Q: The target is bacterial Endonuclease V: MLACVDVHYQEHEARGALLLFADWAATASVEQRLVHLPAAAEYQPGHFYERELPVLLALLAQVDQPLAAVLIDGYVWLGSAAEKGLGAHLYEALGRRVPVVGVAKTAFKGSGFAVPVLRGGATRPLYVTAVGMEPDVAAERVRTMHGSYRVPTLLKEVDRLSRG

The starting minibinder is: MEFSEEREELYAKIVYRVFDPLLSHLTDLKGKVEKTDDKIIMSADGKEKTLDLKSEEFQKLASREEAAEFGVAMVYAFFEYLRKNR

The two are predicted to dock like this:
Amino acid sequence: MLACVDVHYQEHEARGALLLFADWAATASVEQRLVHLPAAAEYQPGHFYERELPVLLALLAQVDQPLAAVLIDGYVWLGSAAEKGLGAHLYEALGRRVPVVGVAKTAFKGSGFAVPVLRGGATRPLYVTAVGMEPDVAAERVRTMHGSYRVPTLLKEVDRLSRG
Amino acid sequence: MEFSEEREELYAKIVYRVFDPLLSHLTDLKGKVEKTDDKIIMSADGKEKTLDLKSEEFQKLASREEAAEFGVAMVYAFFEYLRKNR
């Protein structure tokens, strides 16, 4: 079982969405979860993950199925120095027992740990990072995900679900 | 499972699964969650928050989403209290 998650923010509210799906090439989710939280101010400058991590944990706390991986919209590792991104923080908060795959739509400056993935005839790649799983394996898995466009079907669906 | 049993079970899962990882990852604090028939008690740093399972507020929760949001809101409120009063 796999999960993908996304969070959308409005002025005072965060909405999280999670889709469970059976395998990397799945055309549809088997279950979905939602959560709404008050949008917190940033706890400390430069610690952007502190705002999003509670929402992700709340979504994943509702999942009893063993997960082979969790996909997030963003990075596991930032830049060339392997600075922890949201995905690395999530991996540690989950006890380092669930692989985390970051799928980012835009390049991060100096993102040497990201593997570019071209899909659907697009000229701009997705940028894949991972922890608990080899980055090249994660990138190939993302490449095989269902959909004829740059962004896999289920990643678009979870983004749409988070926006309401 | 009846929703009333599911409500308590889901709520306790949320509190346990969110509180400890959130606290340990974003602070140095060790937390504890205890459940009785009537209460869930979160504790850390010599402070405590008790969630009454017999309250009308809890008993009115009618869906999985409401129960999950209630649980996360309680954990988040206590976490903010701990962070600000440390």
């Amino acid at each position: 079982m796999l999960a993908c998650v996304d969070v959308h923010y409005q002025e005072h509210e965060a909405r999280g969405a999670l889709l469970l799906f059976a395998d990397w090439a799945a055309t549809a989710s088997v279950e979905q979860r939602l959560v709404h939280l008050p949008a917190a101010a940033e706890y400390q400058p430069g610690h952007f993950y502190e705002r999003e991590l509670p929402v992700l944990l709340a979504l994943l706390a509702q999942v009893d199925q063993p997960l082979a991986a969790v996909l997030i919209d963003g990075y596991v590792w930032l830049g060339s120095a392997a600075e922890k991104g949201l995905g690395a923080h999530l991996y540690e908060a989950l006890g380092r027992r669930v692989p985390v795959v970051g799928v980012a739509k835009t390049a991060f400056k100096g993102s040497g740990f990201a593997v570019p993935v071209l899909r659907g005839g697009a000229t701009r790649p997705l940028y894949v990072t991972a922890v608990g799983m080899e980055p090249d394996v994660a990138a190939e898995r993302v490449r095989t995900m269902h959909g004829s466009y740059r962004v896999p079907t289920l990643l678009k669906e979870v983004d749409r679900l988070s926006r309401g | 499972m009846e929703f009333s049993e599911e409500r308590e079970e889901l709520y306790a899962k949320i509190v346990y699964r969110v509180f400890d990882p959130l606290l340990s990852h974003l602070t140095d604090l060790k937390g504890k969650v205890e459940k009785t028939d009537d209460k869930i008690i979160m504790s850390a740093d010599g402070k405590e928050k008790t969630l009454d399972l017999k309250s009308e507020e809890f008993q009115k929760l009618a869906s999985r989403e409401e129960a999950a949001e209630f649980g996360v809101a309680m954990v988040y409120a206590f976490f903010e209290y701990l962070r600000k009063n440390r």

A: All structures and outcomes here come from computational predictions, with nothing measured in a lab.

Q: What happens to binding in the E8K+K54A+Y76Q variant?

A: It likely goes up sharply, and this becomes the baseline. In the binder's third helix, Tyr76 hydrogen-bonds to target Tyr43, whereas the smaller Gln76 only grazes target Pro54. Binder positions 8 and 54 make no lasting contact. Binder Pro21, His25 and Arg64 find new packing, so the helices may settle better, but no single edit can be credited.

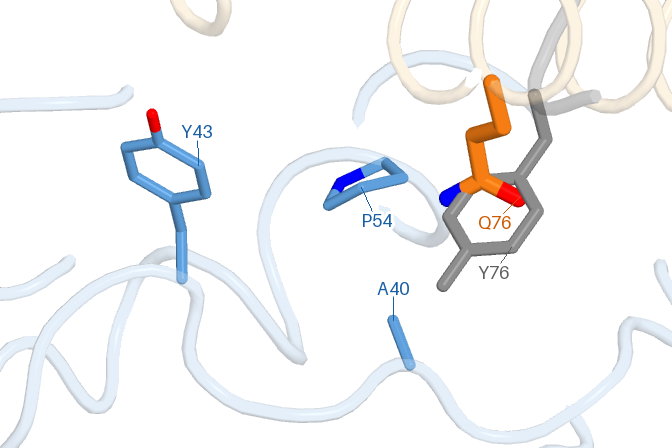
Y76Q near target Tyr43 and Pro54, with the old side chain gray, the new one orange and target residues blue. These views use one predicted model apiece and draw its polar contacts as dashes; some don't hold up in repeat predictions, and the text doesn't count them.

Q: Is I14W+H25R+A68L expected to be affinity-enhancing or affinity-reducing?

A: Expected to be strongly reducing. In the binder's first helix, Trp14 hydrogen-bonds to the backbone of target Ala61 but gives up Ile14's packing there and on Gln62. Binder Arg25 leaves target Tyr49 and brings its positive charge near target Lys84, while binder Leu68 loses alanine's contact with target Ala58. Bulk and repulsion could both contribute.

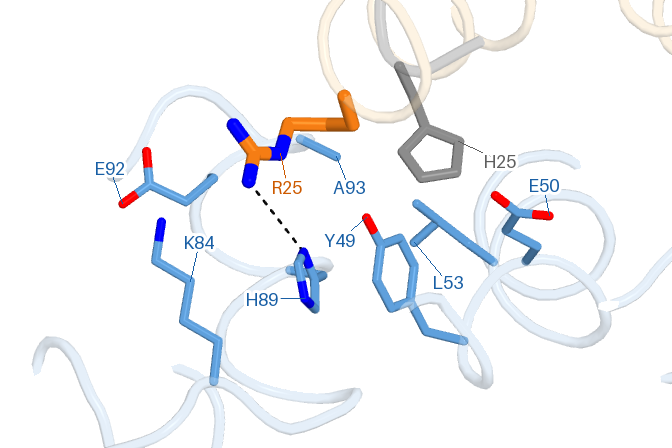
H25R with target Tyr49, Leu53, Lys84 and His89.

Q: Would you expect L10A+V18M+F79L to loosen this binder's hold on the target?

A: Yes, it is predicted to loosen. Binder positions 10 and 79 have little contact to lose. Val18 sits lightly against the target, and the longer Met18 presses on target Pro54 and Ala58. Binder Pro21 meanwhile loses target Leu57 and Ala93, suggesting that methionine displaces the first helix.

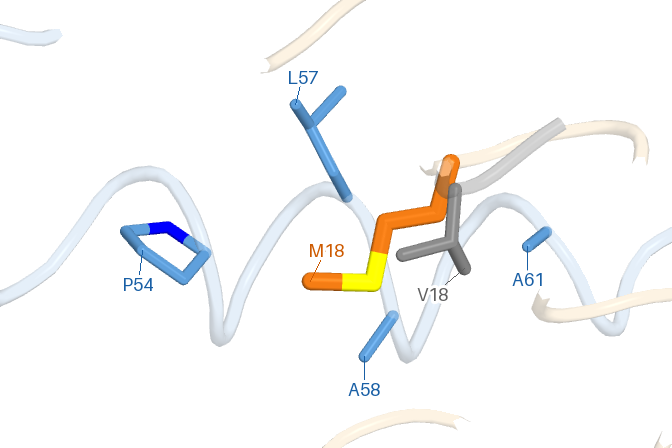
V18M with target Pro54, Leu57, Ala58 and Ala61.

Q: How does binding respond to L10A+F79L+R86A?

A: It likely stays put, so the baseline stands. Binder Ala10 and Ala86 make no stable contact, and Leu79 just brushes target Tyr43. Binder Lys13 loses its salt bridge to target Asp64 at no evident cost. Since L10A and F79L are tolerated here, V18M probably caused the previous drop.

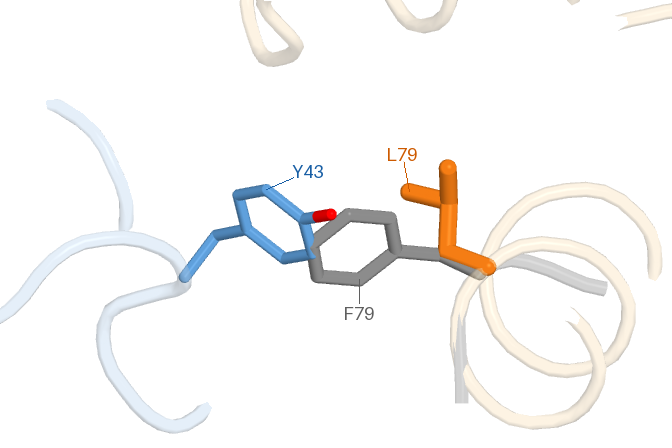
F79L beside target Tyr43.

Q: Should R64I+E65T+A68L enhance or reduce affinity?

A: It is expected to reduce it greatly. Binder Arg64, though near the positive target Arg33, forms a salt bridge with target Asp64 and hydrogen-bonds to the Gln62 backbone. Isoleucine does neither. Binder Thr65 loses glutamate's hydrogen bond to target His36 and most of its packing along that strand. Binder Leu68 keeps alanine's partners, so the lost polar contacts seem the likelier cause.

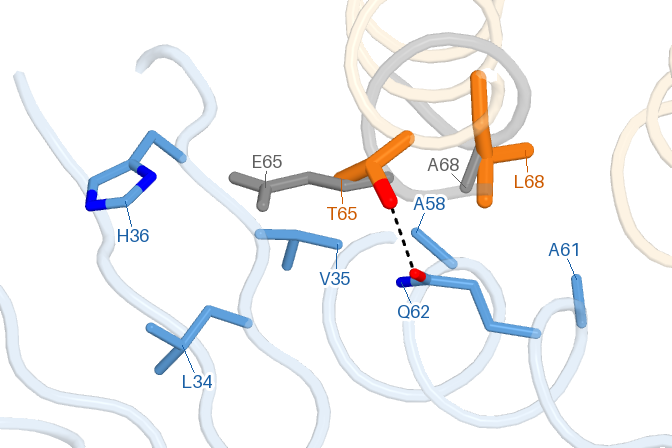
A68L and E65T with target Leu34, His36, Ala58 and Gln62.

Q: Would I14L+E69R+R83E loosen the hold?

A: Yes, considerably, by prediction. Binder Leu14 packs as isoleucine does, and Glu83 hardly reaches the target. Binder Glu69 lies along target Val35, His36 and Leu37, hydrogen-bonding to the His36 backbone, but Arg69 retains only Leu37. An exposed backbone NH suits a carboxylate, which arginine cannot mimic, and that may explain the loss.

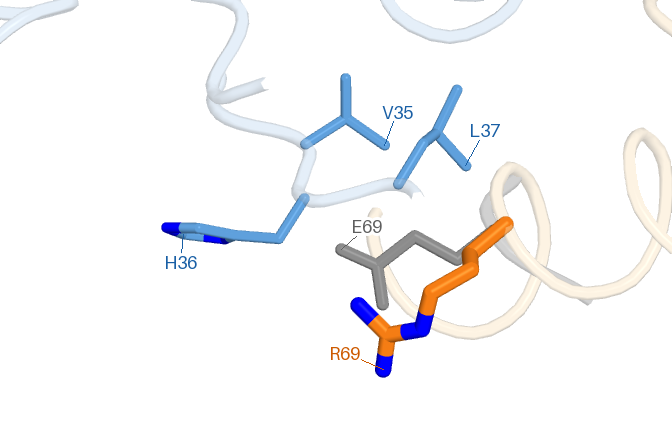
E69R against target Val35, His36 and Leu37.

Q: What happens to binding with P21S+E69D+V72A?

A: It likely falls steeply. Binder Ser21 keeps proline's packing and adds a hydrogen bond to the backbone of target Ala93. Binder Asp69 still bonds to target His36 but no longer reaches Leu37, which the smaller binder Ala72 still touches. Binder His25 also slips off target Tyr49 and Leu53. The extra hydrogen bonding apparently cannot offset thinner packing.

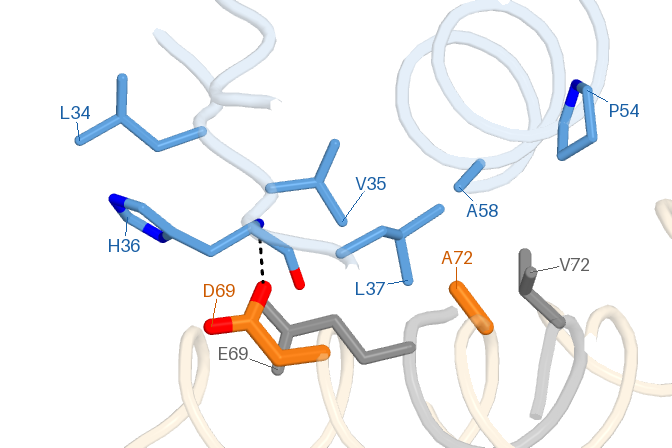
E69D and V72A with target Val35, His36 and Leu37.

Q: Is R17Y+H25Y+R64Y expected to raise or lower affinity?

A: Expected to lower it drastically, and the binder can no longer be placed reliably. In the baseline, binder Arg17 and Arg64 both pair with target Asp64 and hydrogen-bond to nearby backbone. Neutral tyrosines cannot form those salt bridges, a plausible cause. The effect of binder Tyr25 cannot be separated out.

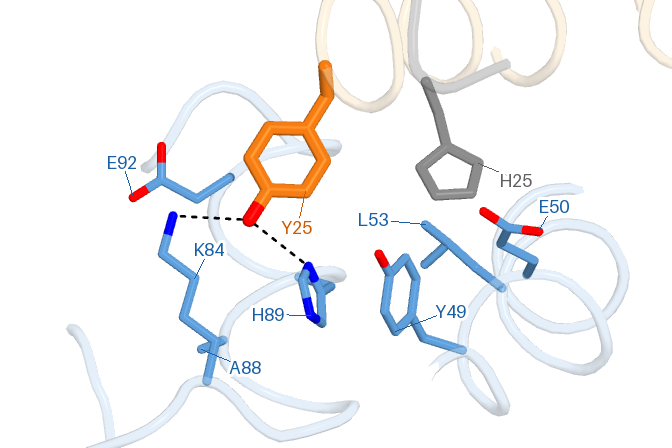
H25Y near target Tyr49, Glu50, Leu53 and His89.

Q: Would you expect V18A+E65D+E69D to weaken the grip?

A: Yes, the modelled grip is far weaker, and the binding position becomes uncertain. Aspartate keeps the charge of binder Glu65 and Glu69 but is a carbon shorter, perhaps too short to both pack and hydrogen-bond along the target's His36 strand. Binder Ala18 also trims the first helix's hydrophobic face.

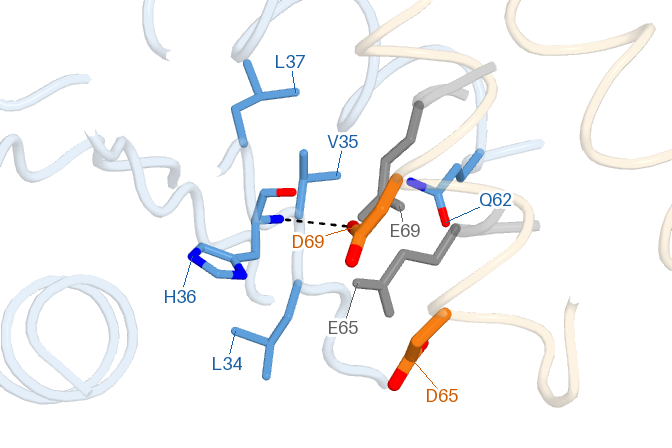
E69D and E65D beside target Leu34, Val35, His36 and Leu37.

Q: Where does binding go with R64Y+A68S+F79Y?

A: It likely goes far down. Binder Tyr64 still rests on target Gln62 but lacks arginine's salt bridge and hydrogen bond. Binder Ser68 bonds to the backbone of target Ala58 while losing Gln62, and binder Tyr79 only skims target Glu50. Binder Ile14 loses its packing too, so the whole patch around target Gln62 seems to suffer.

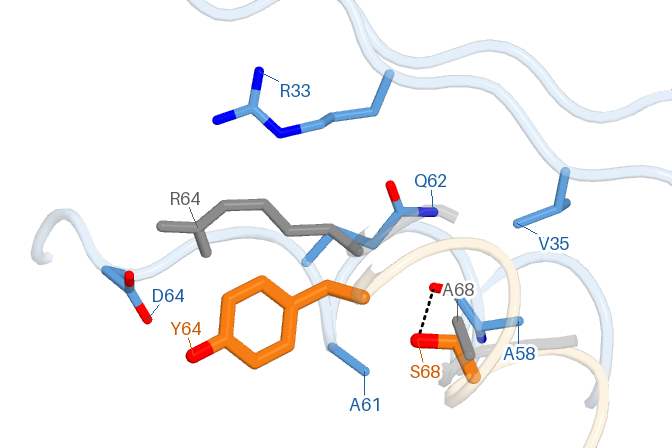
A68S and R64Y with target Ala58, Gln62 and Asp64.

Q: Is K13Y+V18Y+E65L expected to help or hurt affinity?

A: Expected to hurt it badly, leaving no trustworthy model of the complex. Binder Tyr13 cannot keep lysine's salt bridge to target Asp64, nor can binder Leu65 hydrogen-bond to target His36. Binder Tyr18 may also be too large for the space by target Leu57 and Ala61.

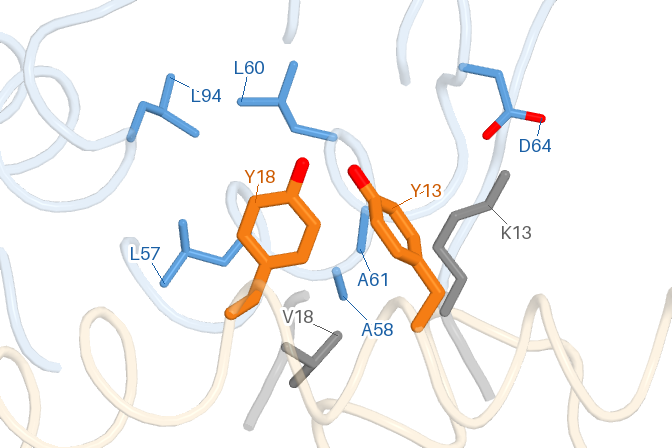
V18Y and K13Y, laid onto the baseline's pose, near target Leu57, Ala61 and Asp64.

Q: Would R17F+V18I+E69L loosen the binder's hold?

A: Yes, the predicted hold is much looser. Binder Phe17 packs against target Leu57, Leu60, Ala61 and Leu94, and binder Ile18 against Ala61. However, Arg17's salt bridge and backbone hydrogen bonds disappear, and binder Leu69 cannot bond to target His36. Added hydrophobic contact seems a poor substitute for these polar anchors.

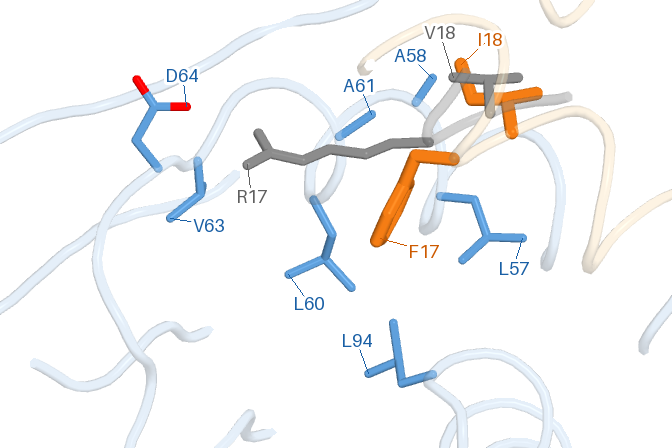
R17F and V18I with target Leu57, Leu60, Ala61, Asp64 and Leu94.

Q: What happens to binding in the D20E+H25F+R83K variant?

A: It likely goes up, and these edits join the baseline. Binder positions 20 and 83 stay clear of the target. Binder Phe25 keeps histidine's packing on target Tyr49 and Leu53 and adds Glu50. A larger nonpolar ring probably covers this patch better, although the edit is not tested alone.

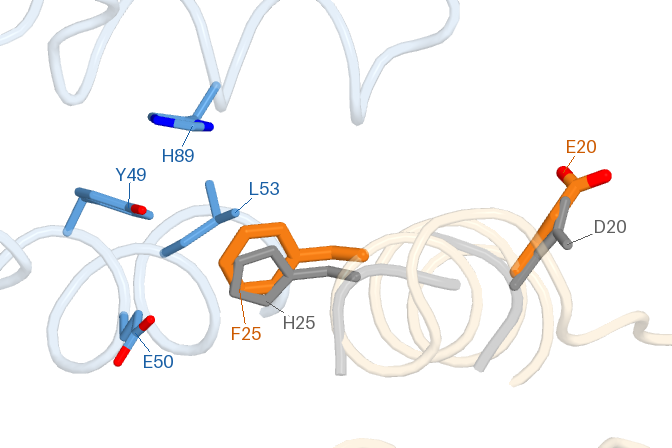
H25F and D20E with target Tyr49, Glu50 and Leu53.

Q: Is V18L+F25N+E69Y expected to enhance affinity or reduce it?

A: Expected to reduce it substantially. Binder Leu18 gains packing on target Leu57 and Ala61, but the small, polar Asn25 makes only glancing contact where phenylalanine sits firmly. Binder Tyr69 keeps target Leu37 while losing Val35 and the His36 hydrogen bond. Both helices appear to give up an anchor.

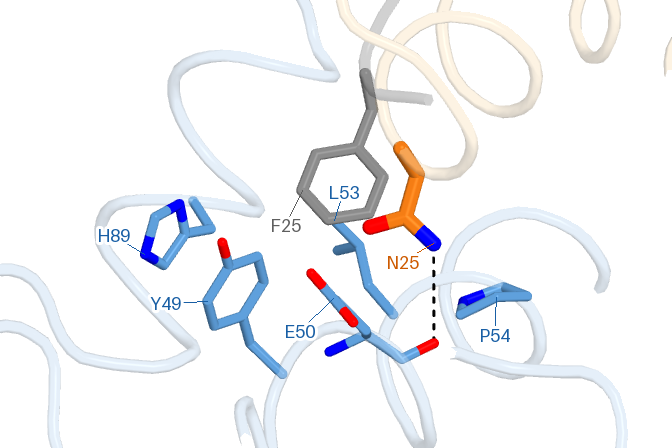
F25N near target Tyr49, Glu50, Leu53 and Pro54.

Q: Would you expect L10Y+R64N+V72P to slacken the hold?

A: Yes, the computed hold is far slacker, with no dependable placement. Binder Pro72 probably distorts the third helix where valine meets target Leu37, and binder Asn64 lacks the charge to pair with target Asp64. Binder Tyr10 adds bulk at the interface's edge, to unknown effect.

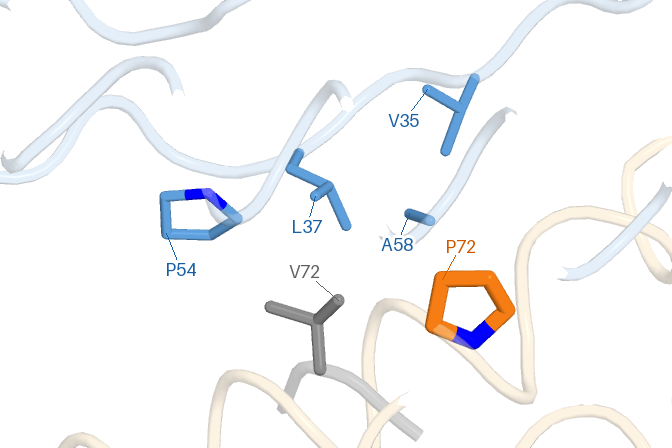
V72P with target Val35, Leu37, Pro54 and Ala58.

Q: Which design is best overall?

A: The one carrying E8K+D20E+H25F+K54A+Y76Q+R83K, predicted to bind far better than the start, with a confidently modelled interface: MEFSEERKELYAKIVYRVFEPLLSFLTDLKGKVEKTDDKIIMSADGKEKTLDLASEEFQKLASREEAAEFGVAMVQAFFEYLKKNR

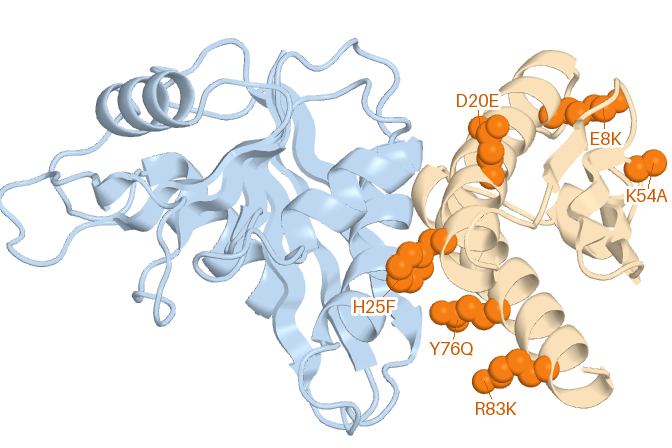
The final complex, with the target pale blue, the binder pale orange and side chains that differ from the start as orange spheres.

Q: What does this target want from a binder?

A: The predictions favor polar anchors flanking compact hydrophobic packing, though grouped edits make each preference an inference. Binder Arg17 and Arg64 supply positive charge and hydrogen bonds to the target's Asp64 region, while Glu65 and Glu69 have the reach to lie along its His36 strand.

Binder Phe25 covers target Tyr49 and Leu53. Ile14, Val18, Pro21, Leu22 and Ala68 fit against the target's Pro54 to Gln62 helix, and Val72 meets target Leu37. Glutamine at binder position 76 accompanies the largest predicted gain, and positions 10, 79 and 86 look tolerant.

The predictions disfavor replacing the anchoring arginines or glutamates, adding bulk at binder positions 18 or 68, putting arginine or asparagine at 25, and introducing proline into the third helix.